Designing a minibinder for a dinitrogenase cofactor biosynthesis domain

How should a helical binder cover a surface where hydrophobic side chains, charged groups and exposed backbone lie side by side? That is the problem posed by this site on a bacterial dinitrogenase iron-molybdenum cofactor biosynthesis domain-containing protein.

Target sequence: MKEDLIERYAFGVMADGNTMPDIFSHSDQFLIMEMKNRKDILFEEYRNNPHTEICSTKYAMPTDLGDPVPEEEEQAYKDMVEIFKDCQCVVGNNLGYAPKVVIEEAGIFYVMLNGGKFARDYINGLIEDRAFAGFRD

Starting binder, 83 residues: VTLEEAKRLRERIERLMRENPDDPIAQAFLNTMLFDVEQLIYYFEERNSGGDRDPESYRILEEIARIRFENLIRFIDRFFEPQ

In silico complex, binder last:
């Protein structure tokens, strides 16, 4: 018998709780969703993002592994990550390279959508289509 | 971590993409992972061809590349192929 898979996902959203900003760090809040076997929602909650304007994307060059993150900027990114560090995955649109490194070093995978509009549409795809056919049940 | 290991990881990701062609959420994960591994390959090709960065920069980037490579494998295993 397979053990249940419990995961937390964080979605960057605007104040309406569903619209996804074009730049992840501009999220007003994070929608946190805990899911069982990528289908059943165990709970959901919103967490406020007081760091919405901190994350500059000066280092967001996609063709470079990245320069070392300046210490002041690194702390700002770490402060944002503390909000969702209990999650396994974060979902958003564009994100600068430096904050991506900070998120990934916290053990969190950042899923970059191509023009994601509504967080609930992505969530419904997880539930209705069993869209991750390669995932474990 | 070697360039060959990164290229094998890219092939693994590309195989998973072909195995899930009508799954837009799986494609979003795998496209992100493909982007990540291409950045690693770009770095390793620069390193292997005698790049012009100073030695301390290469030392730092090598550690970052190793961590990101290991994390990427962990994420692929977690989301697609728990073994």
């Amino acid at each position: 018998m397979k053990e249940d898979l419990i995961e937390r996902y964080a979605f960057g959203v605007m104040a309406d709780g569903n619209t996804m900003p074009d730049i992840f760090s501009h999220s007003d809040q994070f929608l946190i969703m805990e899911m069982k076997n990528r289908k059943d929602i165990l709970f959901e909650e919103y967490r406020n993002n007081p760091h919405t304007e901190i994350c500059s994307t000066k280092y967001a060059m996609p063709t470079d592994l990245g320069d070392p993150v300046p210490e002041e900027e690194e702390q700002a990114y770490k402060d944002m990550v503390e909000i969702f560090k209990d999650c396994q995955c974060v979902v958003g649109n564009n994100l600068g390279y430096a904050p991506k490194v900070v998120i990934e070093e916290a053990g969190i995978f950042y899923v970059m959508l191509n023009g994601g509009k509504f967080a609930r549409d992505y969530i419904n795809g997880l539930i209705e289509d069993r869209a991750f056919a390669g995932f474990r049940d | 971590v070697t360039l060959e290991e990164a290229k094998r990881l890219r092939e693994r990701i590309e195989r998973l993409m072909r195995e899930n062609p009508d799954d837009p959420i799986a494609q979003a994960f795998l496209n992100t992972m493909l982007f990540d591994v291409e950045q690693l390959i770009y770095y390793f090709e620069e390193r292997n061809s005698g790049g012009d960065r100073d030695p301390e920069s290469y030392r730092i980037l090598e550690e970052i590349a190793r961590i990101r490579f290991e994390n990427l494998i962990r994420f692929i295993d977690r989301f697609f192929e728990p073994q």

All structures and effects on binding here are computed estimates, not measurements. Each design is built from and compared with the parent sequence, meaning the best so far.

Q: Estimate whether glutamate in place of Phe75, in the binder's third helix, improves, impairs or maintains binding.

A: It is predicted to impair binding. Phe75 rests against target Gly107, Ile108 and Phe109, and with glutamate no reliable complex emerges. Burying a charge on this nonpolar patch is probably costly.

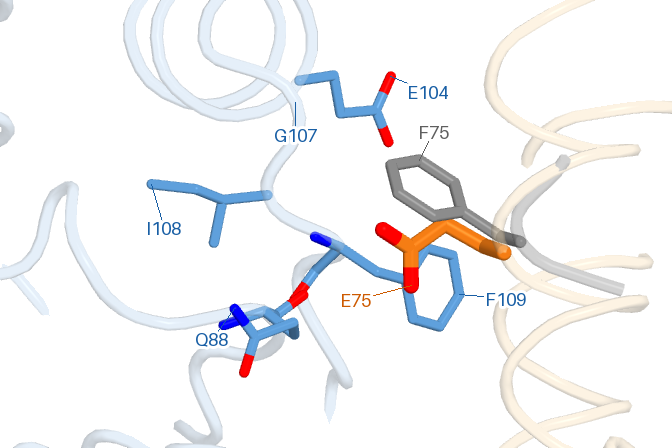
Glutamate (orange) in place of Phe75 (gray), overlaid on the parent's pose, with target Gly107, Ile108 and Phe109 in blue. Dashes in these pictures mark polar contacts in a single prediction; the text counts only contacts that most of the models share.

Q: Is there any binding benefit from tyrosine in place of Arg53, in a binder loop?

A: No benefit and no harm are predicted, and Arg53 stays. A salt bridge to target Asp64 gives way to a glancing contact with target Pro62, and backbone hydrogen bonds to target Arg38 disappear elsewhere. The bridge seems dispensable.

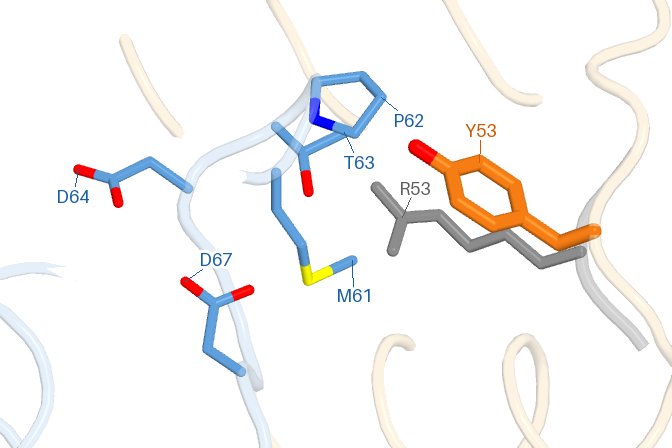
Tyrosine in place of Arg53, with target Pro62 and Asp64.

Q: Is methionine in place of Arg68, in the third helix, an improvement or a regression?

A: Neither; predicted binding is on par, and the edit is dropped. Arginine contacts target Leu65 and Tyr97 and pairs with Glu104, but sits near the target's positive Lys100. Methionine only grazes the charged pair, while binder Gln39 gains a hydrogen bond to target Tyr97. Losses and gains may cancel.

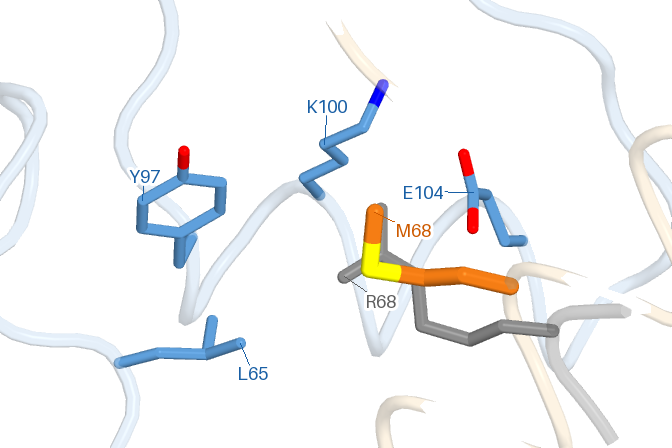
Methionine in place of Arg68, with target Leu65, Tyr97, Lys100 and Glu104.

Q: Is the design with leucine in place of Thr32, in the second helix, going to bind worse?

A: Yes, it is expected to bind worse. Threonine lies against target Phe109 and hydrogen-bonds to the backbone of target Met112. The bulkier leucine cannot make that side-chain bond, which may explain why the binder's placement becomes uncertain.

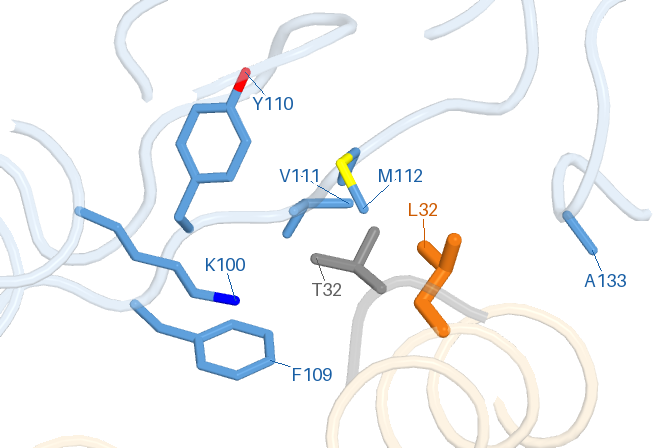
Leucine in place of Thr32, with target Phe109 and Met112.

Q: Could arginine in place of Leu40, in the second helix, weaken the interaction?

A: Yes, it is predicted to weaken it, leaving no dependable bound arrangement. Leu40 only brushes target Leu65, so its interface contacts do not explain the loss.

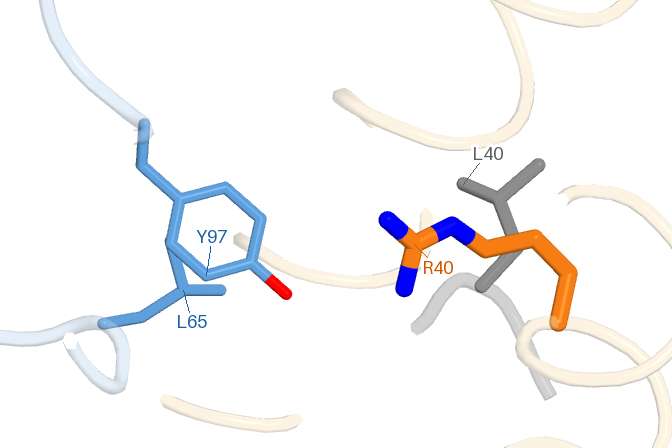
Arginine in place of Leu40, with target Leu65 and Tyr97.

Q: Estimate whether phenylalanines in place of both Asn20, in a loop, and Arg68 improve, impair or maintain binding.

A: They greatly improve predicted binding, and this design becomes the parent sequence. Phe68 lies across target Lys100, Val101 and Glu104, plausibly trading mixed electrostatics for nonpolar packing. Binder Ile60 and Ile67 also gain contacts. Asn20 skims target Gly134, whereas Phe20 has no lasting partner. Since the edits come together, neither can take the credit.

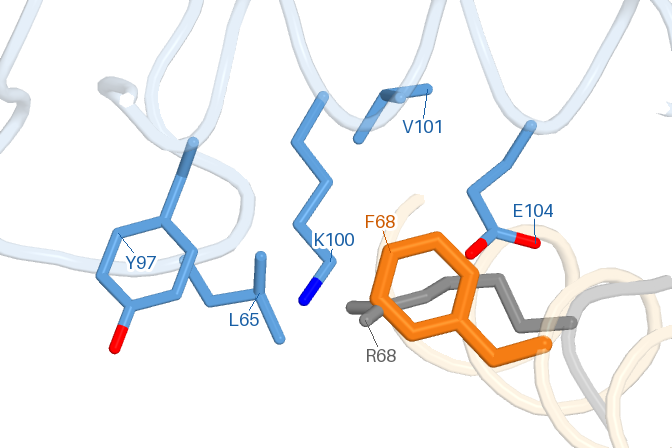
Phenylalanine in place of Arg68, with target Lys100, Val101 and Glu104.

Q: Is there any binding benefit from glutamine in place of Phe75?

A: None; it is a large predicted liability. Without the ring against target Gly107, Ile108 and Phe109, the binder cannot be placed reliably. Glutamine is neutral, so charge alone probably does not explain the earlier glutamate result.

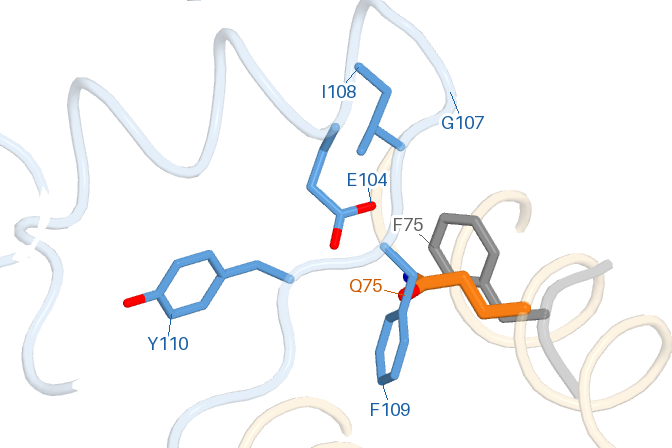
Glutamine in place of Phe75, overlaid on the parent's pose, with target Gly107, Ile108 and Phe109.

Q: Is proline in place of Asn71, in the third helix, an improvement or a regression?

A: A large regression in predicted binding, with no convincing complex. Asparagine hydrogen-bonds to the backbone and side chain of target Glu104. Proline cannot donate such bonds and probably distorts the helix.

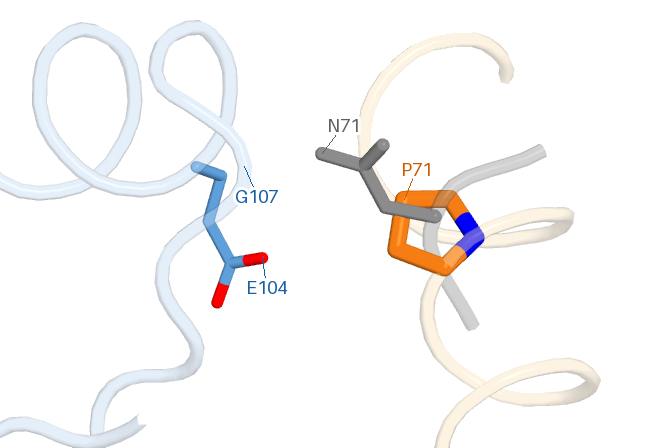
Proline in place of Asn71, with target Glu104 and Gly107.

Q: Is the design with tryptophan in place of Leu61 and aspartate in place of Phe68, both in the third helix, going to bind worse?

A: Yes, far worse by prediction. Leu61 touches target Leu65 and Gly66, while tryptophan keeps only Leu65. Asp68 replaces the ring's packing with a negative charge beside target Glu104, whose side chain loses its bond to binder Asn71. Repulsion is plausible, but either edit could be responsible.

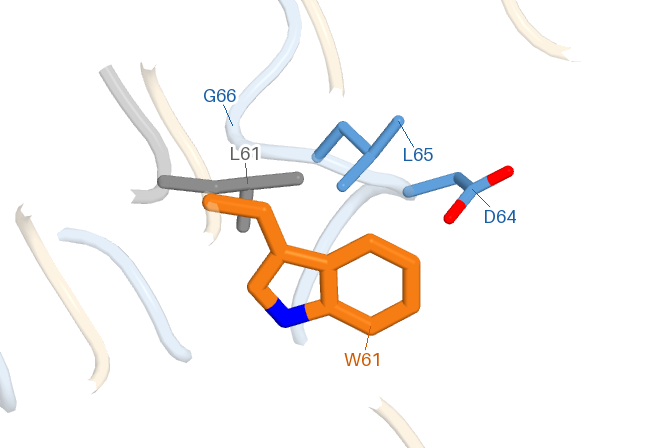
Tryptophan in place of Leu61, with target Asp64, Leu65 and Gly66.

Q: Could isoleucine in place of Leu61 weaken the interaction?

A: Yes, the modelled interaction weakens sharply, and the binder's position becomes uncertain. Isoleucine branches closer to the backbone, so the fit against target Leu65 and Gly66 may depend on shape as well as hydrophobicity.

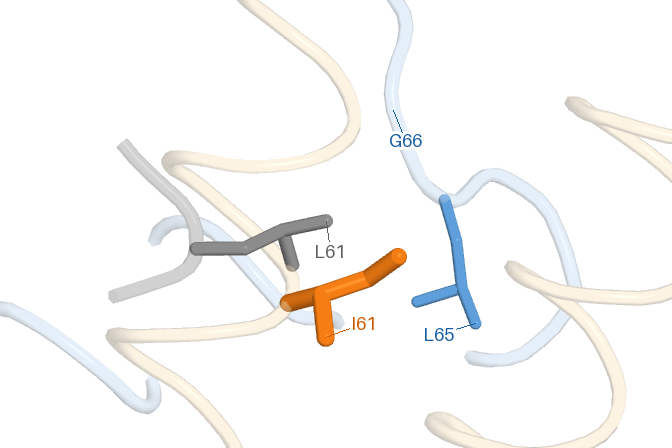
Isoleucine in place of Leu61, with target Leu65 and Gly66.

Q: Estimate whether leucine in place of Ile67, in the third helix, improves, impairs or maintains binding.

A: It improves predicted binding and joins the parent sequence. Isoleucine contacts target Glu104, and leucine reaches Glu105 as well. It may cover the carbon stems of these glutamates better, and it generally suits helices.

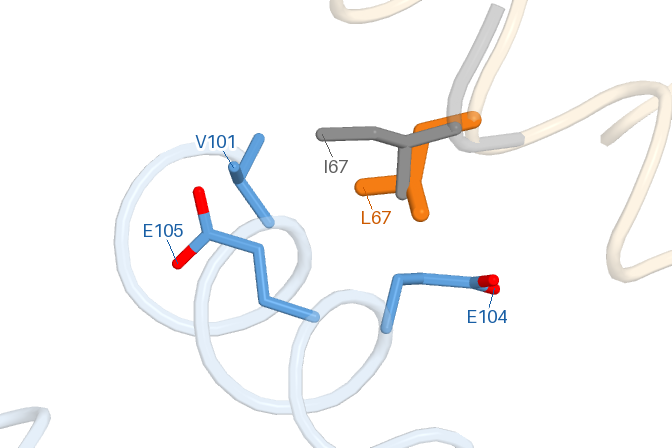
Leucine in place of Ile67, with target Val101, Glu104 and Glu105.

Q: Is there any binding benefit from alanine in place of Pro21, in a loop?

A: The prediction shows neither benefit nor harm, so proline stays. Neither residue holds a contact with the target, and the shifts elsewhere appear to matter little.

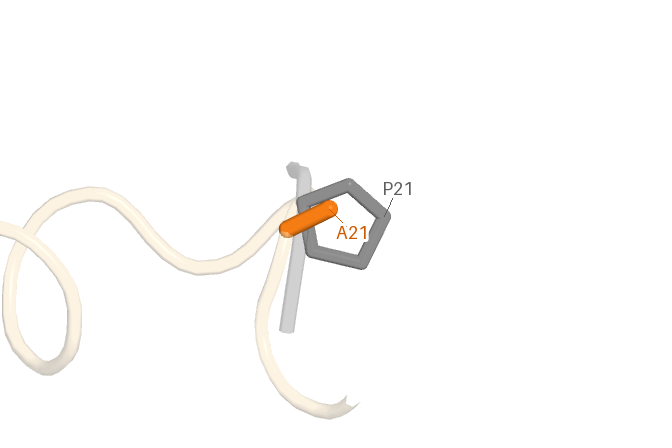
Alanine in place of Pro21, with no target residue near enough to draw.

Q: Is arginine in place of Glu63, in the third helix, an improvement or a regression?

A: An improvement in predicted binding, and it is carried forward. Glutamate has no steady partner, whereas arginine forms a salt bridge with target Glu105. Binder Ile60 also reaches target Pro68. Complementing the acidic surface may help.

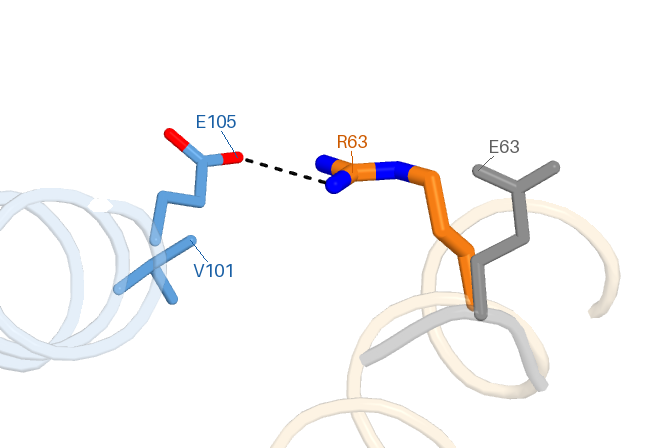
Arginine in place of Glu63, with target Val101 and Glu105.

Q: Is the design with glutamate in place of Arg63 and arginine in place of Phe68 going to bind worse?

A: No, it is expected to bind about equally, and the parent sequence stands. The bridge to target Glu105 is lost, while Arg68 regains its bridge to target Glu104, near Lys100. One may offset the other, but the contacts do not fully explain the tie. It cautions against crediting Phe68 alone for the earlier large gain.

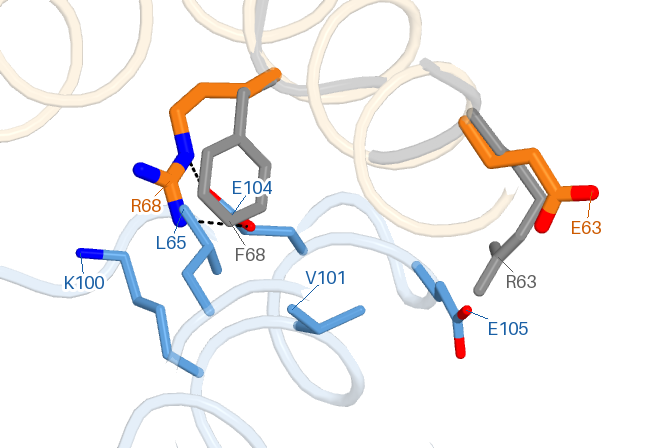
Arginine in place of Phe68 and glutamate in place of Arg63, with target Lys100, Glu104 and Glu105.

Q: Could leucine in place of Phe75 weaken the interaction?

A: Yes, computed binding is far weaker. Leucine still meets target Phe109 but misses Gly107 and Ile108, and binder Arg78 and Phe79 lose contacts too. A smaller hydrophobic side chain apparently cannot span the patch.

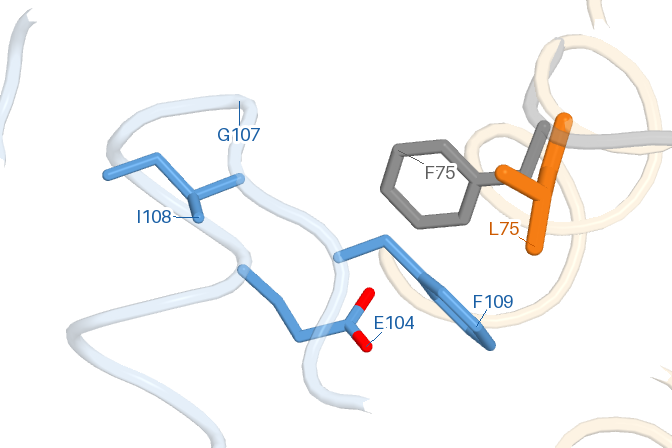
Leucine in place of Phe75, with target Gly107, Ile108 and Phe109.

Q: Estimate whether tyrosine in place of Phe75 improves, impairs or maintains binding.

A: It maintains predicted binding, and Phe75 stays. Tyrosine preserves the ring's contacts and adds hydrogen bonds to target Glu104 and the backbone of target Ile108. These may only repay the cost of taking its hydroxyl out of water.

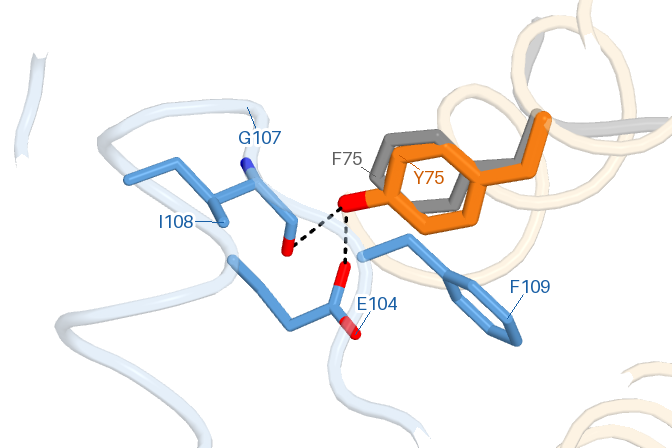
Tyrosine in place of Phe75, with target Glu104, Gly107, Ile108 and Phe109.

Q: Is there any binding benefit from phenylalanine in place of Asn71?

A: None; it is predicted to be a severe liability. The hydrogen bonds to target Glu104 vanish. The new ring settles on target Glu104, Gly107, Ile108 and Phe109, while binder Phe75 loses Gly107 and Ile108, suggesting that the rings compete for one patch.

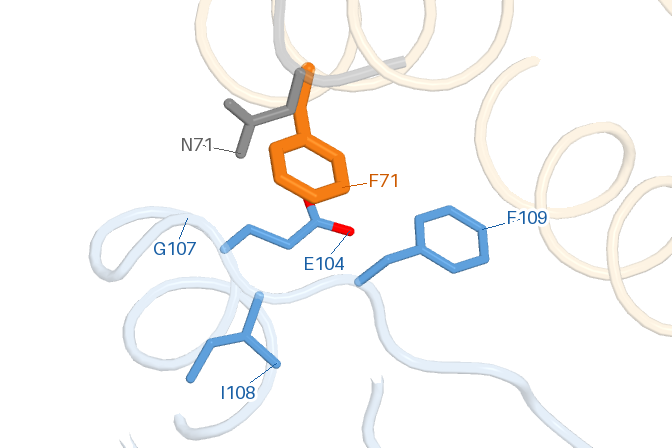
Phenylalanine in place of Asn71, with target Glu104, Gly107, Ile108 and Phe109.

The best design has phenylalanines in place of Asn20 and Arg68, arginine in place of Glu63 and leucine in place of Ile67. It is predicted to bind far better than the start, with a confidently modelled interface.

Final sequence: VTLEEAKRLRERIERLMREFPDDPIAQAFLNTMLFDVEQLIYYFEERNSGGDRDPESYRILERIARLFFENLIRFIDRFFEPQ

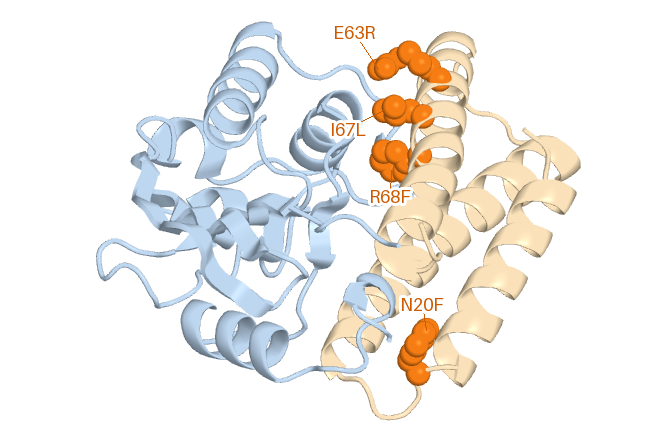
The final complex, with the target pale blue, the binder pale orange and side chains that differ from the start as orange spheres.

Against this target, the predictions favor an aromatic ring at binder position 75 over target Gly107, Ile108 and Phe109, with small hydrogen-bonding side chains, Thr32 and Asn71, meeting the target's backbone. They favor leucine at 61 against target Leu65 and Gly66, and at 67 against target Glu104 and Glu105. Binder Arg63 with Phe68 suits the target's charged helix, although Glu63 with Arg68 does about as well, and the role of Phe20 remains unresolved. Binder Ile25, Phe29 and Phe79 add hydrophobic contacts that no edit tests.

The predictions disfavor glutamate, glutamine or leucine at binder position 75, proline or phenylalanine at 71, leucine at 32, arginine at 40 and isoleucine at 61. Tryptophan at 61 and aspartate at 68 are disfavored at least in combination.